Side-chain swaps in a minibinder against a MobC relaxosome protein

Target, a bacterial MobC family plasmid mobilization relaxosome protein: MANRERDIQVKLRVTQQELDCIHIKMAQLGTSNREAYLRKMAIDGYVLRLDIPQLKEMIHLLRKAGNNINQIAKQVNTTQQLHSQDYHYIQQSLDAIWDKANEILQSLAALK

Starting binder, 82 residues: DDDDENVIPVHVDDEESGRTYFAVVDVDDDNDNPLVDEIIRALIAVVAAKIIGAKKLRREPVSEFLSGLRELRRLFRRLRNQ

Modelled complex:
Amino acid sequence: MANRERDIQVKLRVTQQELDCIHIKMAQLGTSNREAYLRKMAIDGYVLRLDIPQLKEMIHLLRKAGNNINQIAKQVNTTQQLHSQDYHYIQQSLDAIWDKANEILQSLAALK
Amino acid sequence: DDDDENVIPVHVDDEESGRTYFAVVDVDDDNDNPLVDEIIRALIAVVAAKIIGAKKLRREPVSEFLSGLRELRRLFRRLRNQ
């Protein structure tokens, strides 16, 4: 039996605080096998897969805005200049994010 | 490092039922802005809590999400004023 039943890798980032919490919970169960622990919690926990286009669009907009702000912050630190054209592009992106956030929150408030 | 191609997992505790939900969202890209990461995680928690009908959540996820958006707007204004 050379074939591995678990032949798919899943990667995730954790903060140090999250990792510490995982280790505390593992210690409470008396296990040192983090991979097995995470599989058990993911399989036996209640998983809610959020395949919602509006949510994914909002995440995409937020990540693009974050990357753009990071790039502009580097430019300002390097050149001490912020061009008005760059400011306007980011402002439009932030306005779109706020509009989408209001739409999502209103849609969720309608759910009962 | 290719840790960004898969999943954003967010932990949601429903105090009334005592159940733990792992809300997962598939994503295609990554981001190195910690404020934005906090905003995204708060948003996922808001959506998940509403879908599961959690009644005894703190309203912290909605407050965290809105506070994060306000802080993002403030950060951008500070860049303008430099």

The site combined a target strand around Tyr46 and Leu48 with helical surfaces running from Leu55 to Leu111. The binder's second strand paired with that strand, a loop passed target Arg63, and two helices covered largely nonpolar side chains. The complexes were all modeled, so every binding outcome is a prediction, not a measurement. Each mutant was built from and compared with the best design so far, called the reference. Residues are the binder's unless assigned to the target.

The first mutant combined p.Asn31Phe in the loop, p.Val36Phe in the first helix and p.Leu69Ile in the second. The original residues touched target Arg63, Leu62 and Trp98, respectively. Taken together, the swaps appeared to disfavor binding in the model. Both rings reached additional target residues and Ile69 stayed on target Trp98, but Ala23, Val25 and Val27 lost contacts, so the bulk may have disturbed the neighboring fit.

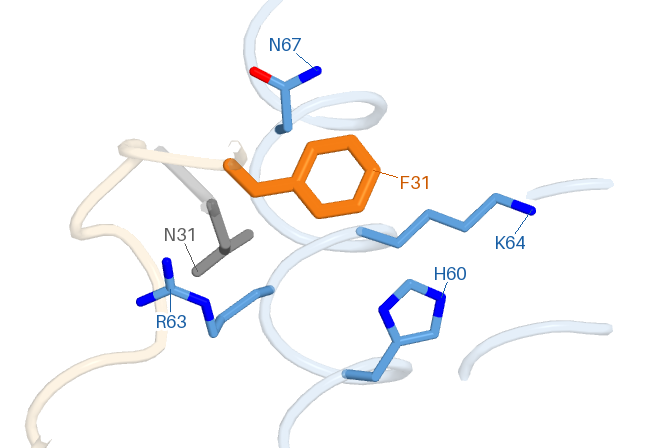
Swap p.Asn31Phe beside target His60, Arg63, Lys64 and Asn67, with the old side chain gray, the new one orange and target residues blue. In every panel, a dashed line is a polar contact in that particular model; some don't hold up in repeat predictions, and the text doesn't count them.

Next came p.His11Asn, p.Asp30Gln and p.Val36His. His11 grazed target Lys25, Asp30 grazed target Arg63 and Asn67, and Val36 rested on target Leu62. This mutant's predicted grip was looser than before. His36 met target Gly66 instead, and Asn33 lost its hydrogen bond to target Asn70. Both ring substitutions at 36 had now accompanied losses, hinting that a compact side chain fitted better.

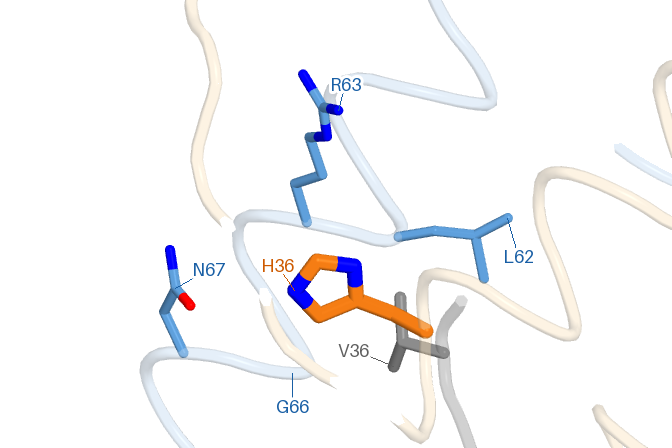
Swap p.Val36His with target Leu62, Arg63, Gly66 and Asn67.

Another mutant carried p.Asp3Ala, at a position without steady contact, with p.Asn31Tyr and p.Leu69Val, facing target Arg63 and Trp98. Modeling suggested that the binder lost affinity. Tyr31 hydrogen-bonded to the target backbone at Arg63 and Asn67, and Val69 still reached target Trp98. As in the first mutant, a ring at 31 came with a beta-branched residue at 69, and either might have been the burden.

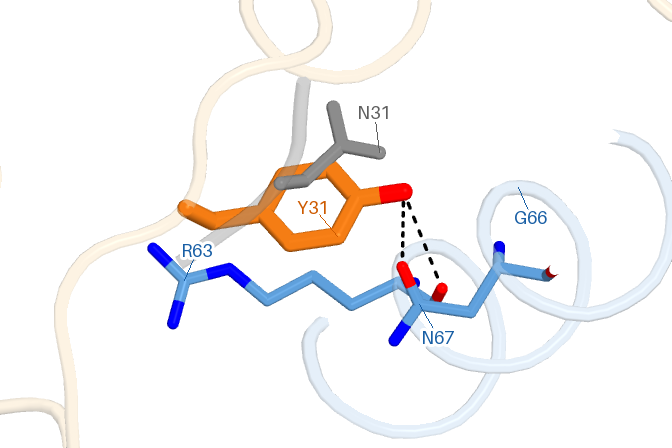
Swap p.Asn31Tyr with target Arg63, Gly66 and Asn67.

Then came p.Asn31Gly, p.Asp37Glu and p.Leu79Ile. Asn31 lay against target Arg63 and Leu79 against target Ala73, while Asp37 had no steady partner. As a set, the swaps were predicted to favor binding, and this became the reference. Glu37, a methylene longer than aspartate, formed a salt bridge with target Arg63, and the Asp32 backbone bonded to target Asn67. Gly31 and Ile79 made only light contact. The added reach and a more flexible loop may both have helped.

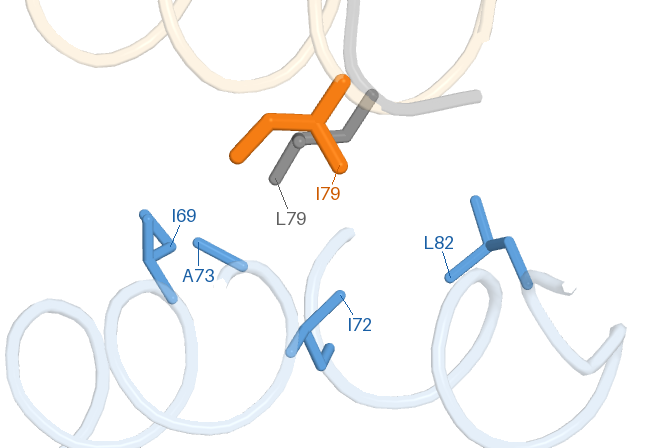
Swap p.Leu79Ile with target Ile69, Ile72, Ala73 and Leu82.

The swaps p.Ile52Met and p.Leu66Phe changed helix residues that only brushed target Leu48 and Leu105. The modeled grip was looser than the reference's. Met52 settled on target Leu48 and Phe66 on target Trp98, Ala101 and Leu105, but Phe65 left target Met58. The new packing may have displaced a useful neighbor.

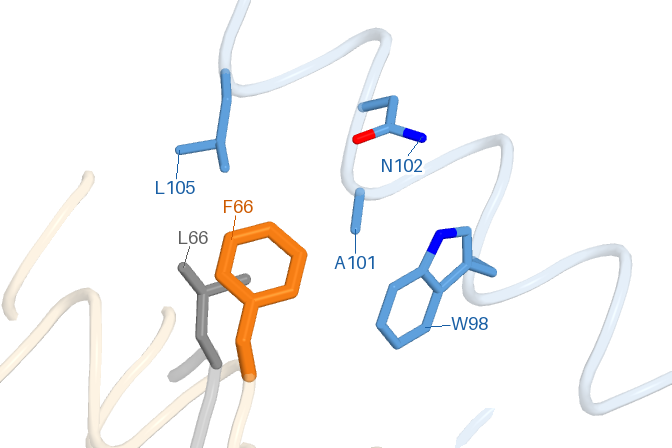
Swap p.Leu66Phe with target Trp98, Ala101, Asn102 and Leu105.

The next mutant joined p.Asp30Lys, p.Asn33Gln and p.Val62Thr. The Asp30 backbone bonded to target Asn67, Asn33 touched target Gly66 and bonded to target Asn70, and Val62 had no steady contact. Modeling suggested a large loss of affinity. No reliable bound arrangement emerged, so contacts could not explain it, although a lysine near target Arg63 might have been repelled.

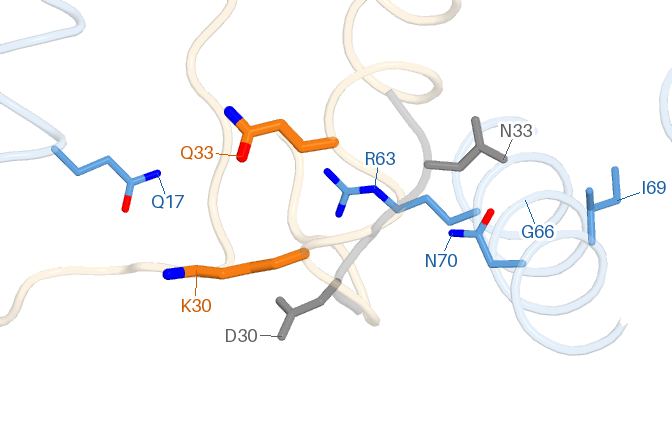
Swaps p.Asn33Gln and p.Asp30Lys, laid onto the earlier pose, near target Arg63, Gly66, Ile69 and Asn70.

Then p.Val24Asp, p.Asp32Tyr and p.Phe76Ile were combined. Val24 paired through its backbone with target Leu48 and Leu50, Asp32 bonded to target Asn67 and Asn70, and Phe76 lay among target Tyr87, Ile90, Gln91 and Leu94. Together they appeared to disfavor binding in the model. The strand pairing survived, but Tyr32 lost the loop's bonds at that position, and Ile76 reached target Ile69 while giving up Gln91. Either loss could have mattered.

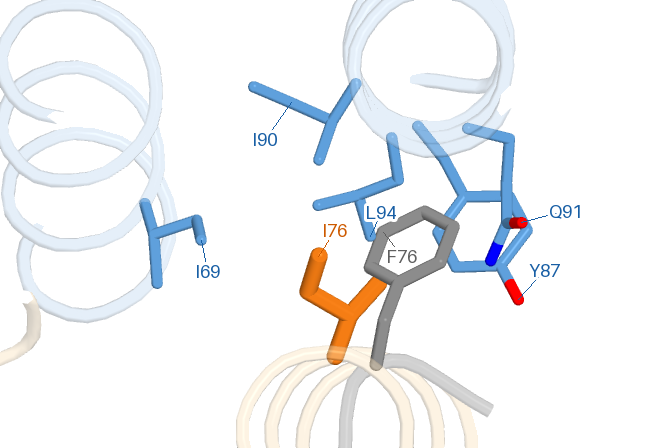
Swap p.Phe76Ile with target Ile69, Tyr87, Ile90, Gln91 and Leu94.

Both p.Thr20Leu and p.Val25Phe lay in the second strand, where Thr20 paired with target Tyr46 and Val25 touched target Leu50, Lys56 and Ile59. The mutant's computed grip was looser than before. Leu20 added target Met41 and Phe25 added target Leu55, so the contacts offered no clear explanation. Both swaps did remove beta-branching, which generally suits strands.

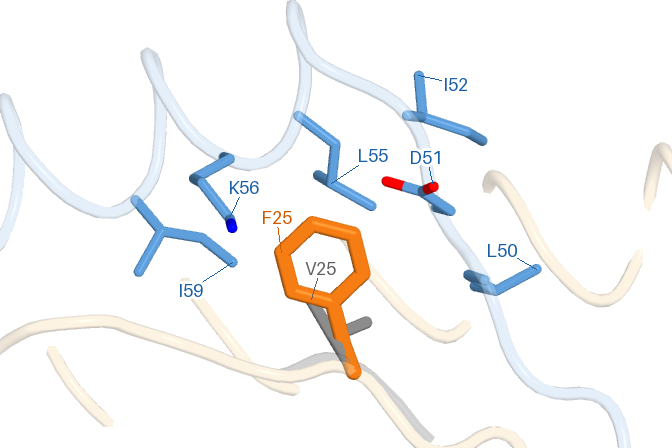
Swap p.Val25Phe with target Leu50, Leu55, Lys56 and Ile59.

Next were p.Val27Asp, p.Ala48Phe and p.Lys50Val. Val27 rested on target Ile59, Ala48 brushed target Leu48 and Leu50, and Lys50 both lay against target Leu108 and Leu111 and bonded to their backbone. Modeling suggested that affinity fell sharply. Phe48 packed more closely, but Val50 could not make lysine's hydrogen bonds. Asp27 left target Ile59 for a salt bridge with target Arg63 as Asp29 lost its own, probably a poor exchange.

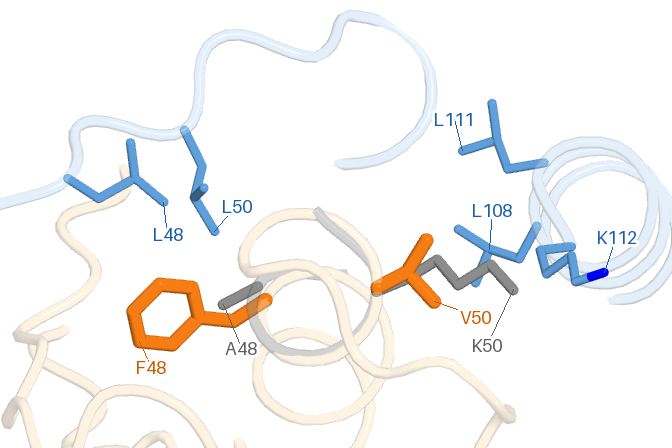
Swaps p.Lys50Val and p.Ala48Phe with target Leu48, Leu50, Leu108 and Leu111.

Another mutant combined p.Pro9Ile, p.Asn33Gln and p.Arg58Tyr. Of the old residues, only Asn33 made steady contact, with target Gly66 and Asn70. The set was predicted to favor binding and became the reference. Gln33 kept the hydrogen bond and also lay against target Asn70, while Tyr58 skimmed target Leu105 and Leu108. Ile9 stayed clear of the target but may have steadied the first strand, since proline lacks a backbone NH. Gln33 had also been in the mutant that failed to dock reliably, so its effect remained uncertain.

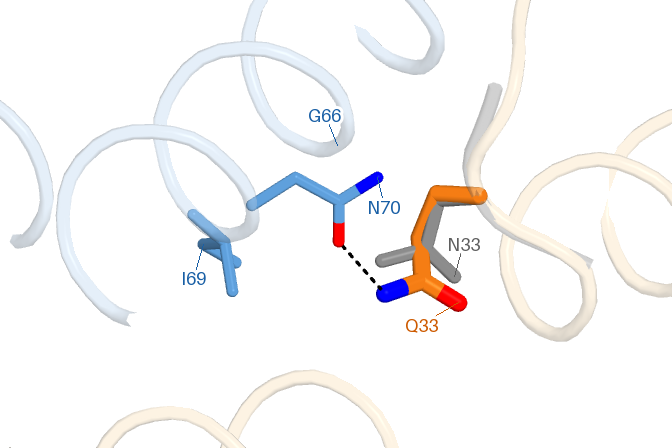
Swap p.Asn33Gln with target Gly66, Ile69 and Asn70.

Then came p.Ile40Trp, p.Arg41Tyr and p.Tyr58Val. Ile40 nestled against target Ile59, Leu62 and Arg63, Arg41 had no steady partner, and Tyr58 lightly touched target Leu105 and Leu108. The predicted grip was far looser, and the model could not place the binder with confidence. Tryptophan may have been too large for a position already closely fitted to the target helix.

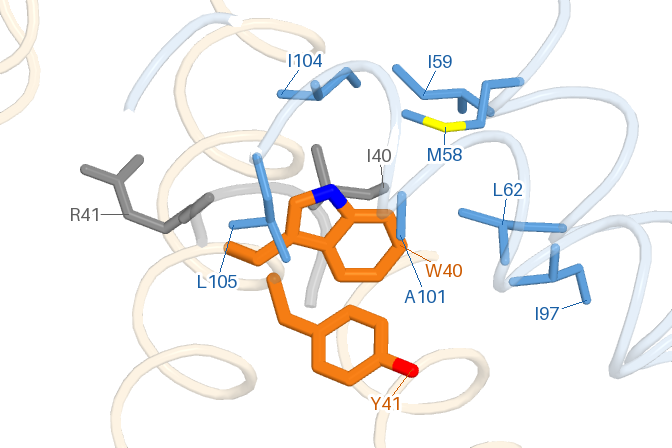
Swaps p.Ile40Trp and p.Arg41Tyr with target Met58, Ile59, Leu62, Ile97, Ala101, Ile104 and Leu105.

The swaps p.Phe22Leu, p.Lys50Ala and p.Phe76Ile altered residues facing target Met41 and Gly45, target Leu108 and Leu111, and the target patch around Tyr87, respectively. Modeling suggested that the binder lost affinity. Leu22 kept only its backbone pairing, Ala50 touched only target Leu108, and Ile76 again missed target Gln91. The smaller side chains probably left these surfaces less well covered.

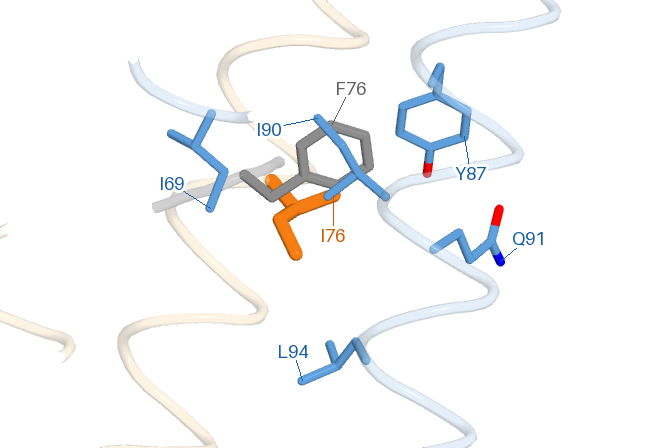
Swap p.Phe76Ile with target Ile69, Tyr87, Ile90, Gln91 and Leu94.

Next came p.Asp13Glu, p.Val25Trp and p.Asp29Tyr. Asp13 formed a salt bridge with target Lys25, Val25 touched target Leu50, Leu55 and Lys56, and the Asp29 backbone bonded to target Arg63. In the model, the combination appeared to disfavor binding strongly. Both polar links disappeared, and Trp25 reached target Ile59 as Ile44 left it. A ring at 25 had again accompanied a loss, possibly through crowding.

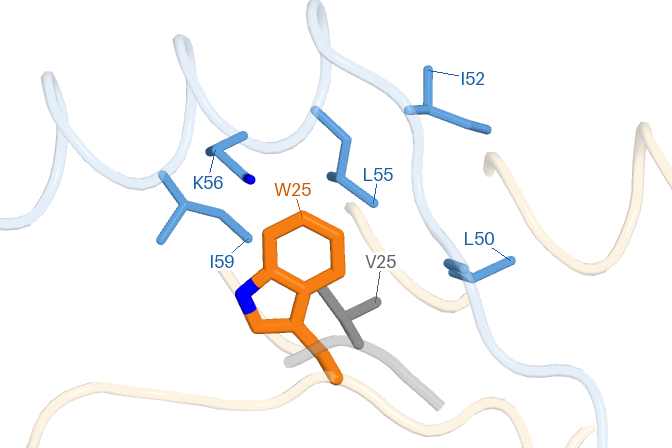
Swap p.Val25Trp with target Leu50, Ile52, Leu55, Lys56 and Ile59.

In the loop, p.Asp30Lys and p.Asp32Leu replaced an aspartate grazing target Arg63 and Asn67 and another bonded to target Asn70. The modeled grip was looser than before. Lys30 still made only light contact, and Leu32 lost the hydrogen bonds. With the earlier swaps at these positions, this suggested that acidic residues suited a loop beside an arginine and asparagines.

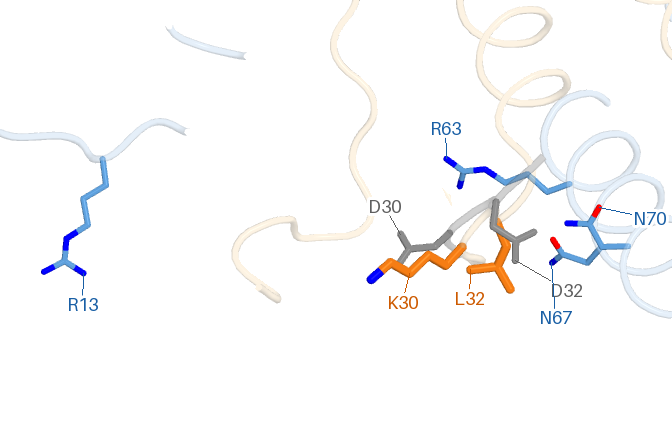
Swaps p.Asp32Leu and p.Asp30Lys with target Arg13, Arg63, Asn67 and Asn70.

Another mutant carried p.Asn6Tyr and p.Val10Arg, neither at a steady contact, and p.Ile52Phe, where isoleucine now rested on target Leu48. Modeling suggested a loss of affinity. None of the new residues held the target, and His11 and Asp13 lost target Lys25. Arg10 may have unsettled the first strand, or the ring may have fitted poorly at 52.

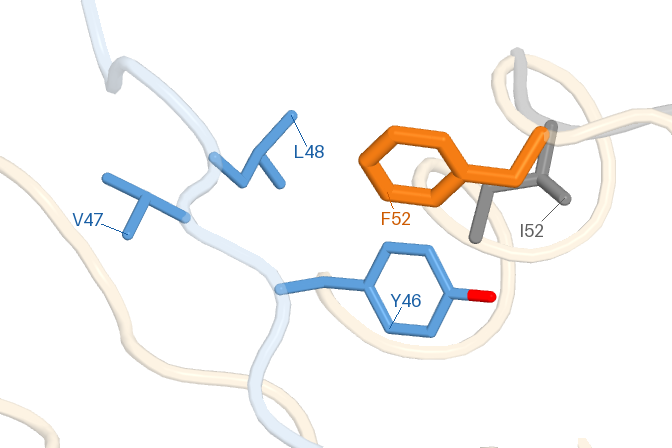
Swap p.Ile52Phe with target Tyr46, Val47 and Leu48.

Then p.Ala23Arg, p.Gln33Glu and p.Ile40Val were combined. Ala23 brushed target Leu48 and Leu50, Gln33 bonded to target Asn70, and Ile40 touched target Ile59, Leu62 and Arg63. Together they were predicted to disfavor binding strongly. The binder shifted, Arg23 found no steady partner, Glu33 lost the hydrogen bond, and Val40 retained only target Ile59. Position 40 seemed sensitive to size in both directions, though arginine facing leucines was also suspect.

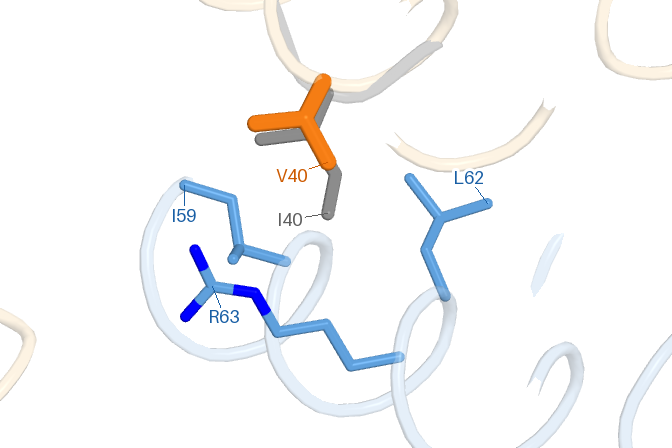
Swap p.Ile40Val with target Ile59, Leu62 and Arg63.

The swaps p.Asp26Lys and p.Leu75Tyr changed a strand residue salt-bridged to target Arg49 and a helix residue resting on target Ile69. This mutant's predicted grip was tighter, and it became the reference. Lys26 gave up the bridge and merely grazed target Lys56, while Tyr75 stayed on target Ile69. Val25 regained target Ile59 and Leu66 met target Trp98, so improved packing elsewhere may have outweighed the lost charge pair, though the contacts did not identify the responsible swap.

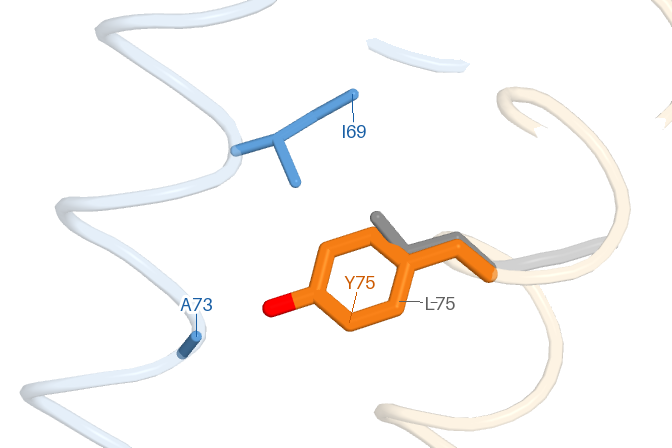
Swap p.Leu75Tyr with target Ile69 and Ala73.

That mutant was the best overall, with a confidently modeled interface and far better predicted binding than the start. It carried p.Pro9Ile, p.Asp26Lys, p.Asn31Gly, p.Asn33Gln, p.Asp37Glu, p.Arg58Tyr, p.Leu75Tyr and p.Leu79Ile.

Final binder: DDDDENVIIVHVDDEESGRTYFAVVKVDDDGDQPLVEEIIRALIAVVAAKIIGAKKLYREPVSEFLSGLRELRRYFRRIRNQ

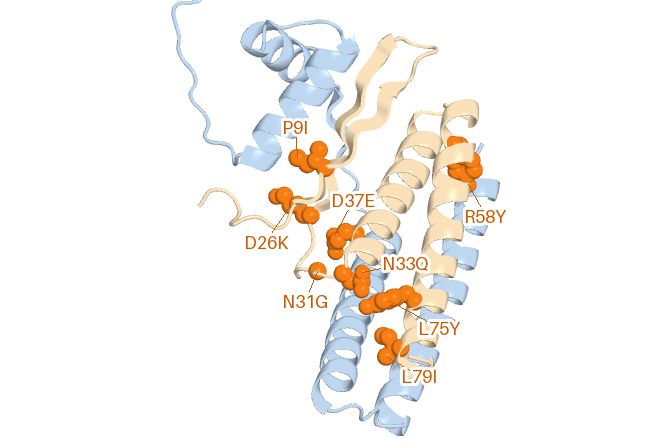
The whole final complex, with the target pale blue, the binder pale orange and side chains differing from the start as orange spheres.

No swap was tested alone, so the lessons were patterns across mutants. The predictions favored a strand pairing through positions 20, 22 and 24 with target Tyr46, Leu48 and Leu50, with Phe22 covering target Met41 and a compact Val25. Against target Ile59 and Leu62, they favored aliphatic residues of the existing size at 27, 36 and 40. Lys50 offered both a nonpolar stem and hydrogen bonding at target Leu108 and Leu111, while Leu69 covered target Trp98 and aromatic Phe76 filled the patch around target Tyr87 and Leu94.

Near target Arg63, Asn67 and Asn70, the predictions favored polar partners: aspartates at 29, 30 and 32, glycine at 31, an amide at 33 and glutamate at 37. They went against designs with rings at 25, 31, 36 or 40, smaller residues at 40, 50 or 76, or fewer acids in that loop. Added contacts often came with weaker predicted binding, and the favored designs preserved the nonpolar core while adjusting its edges.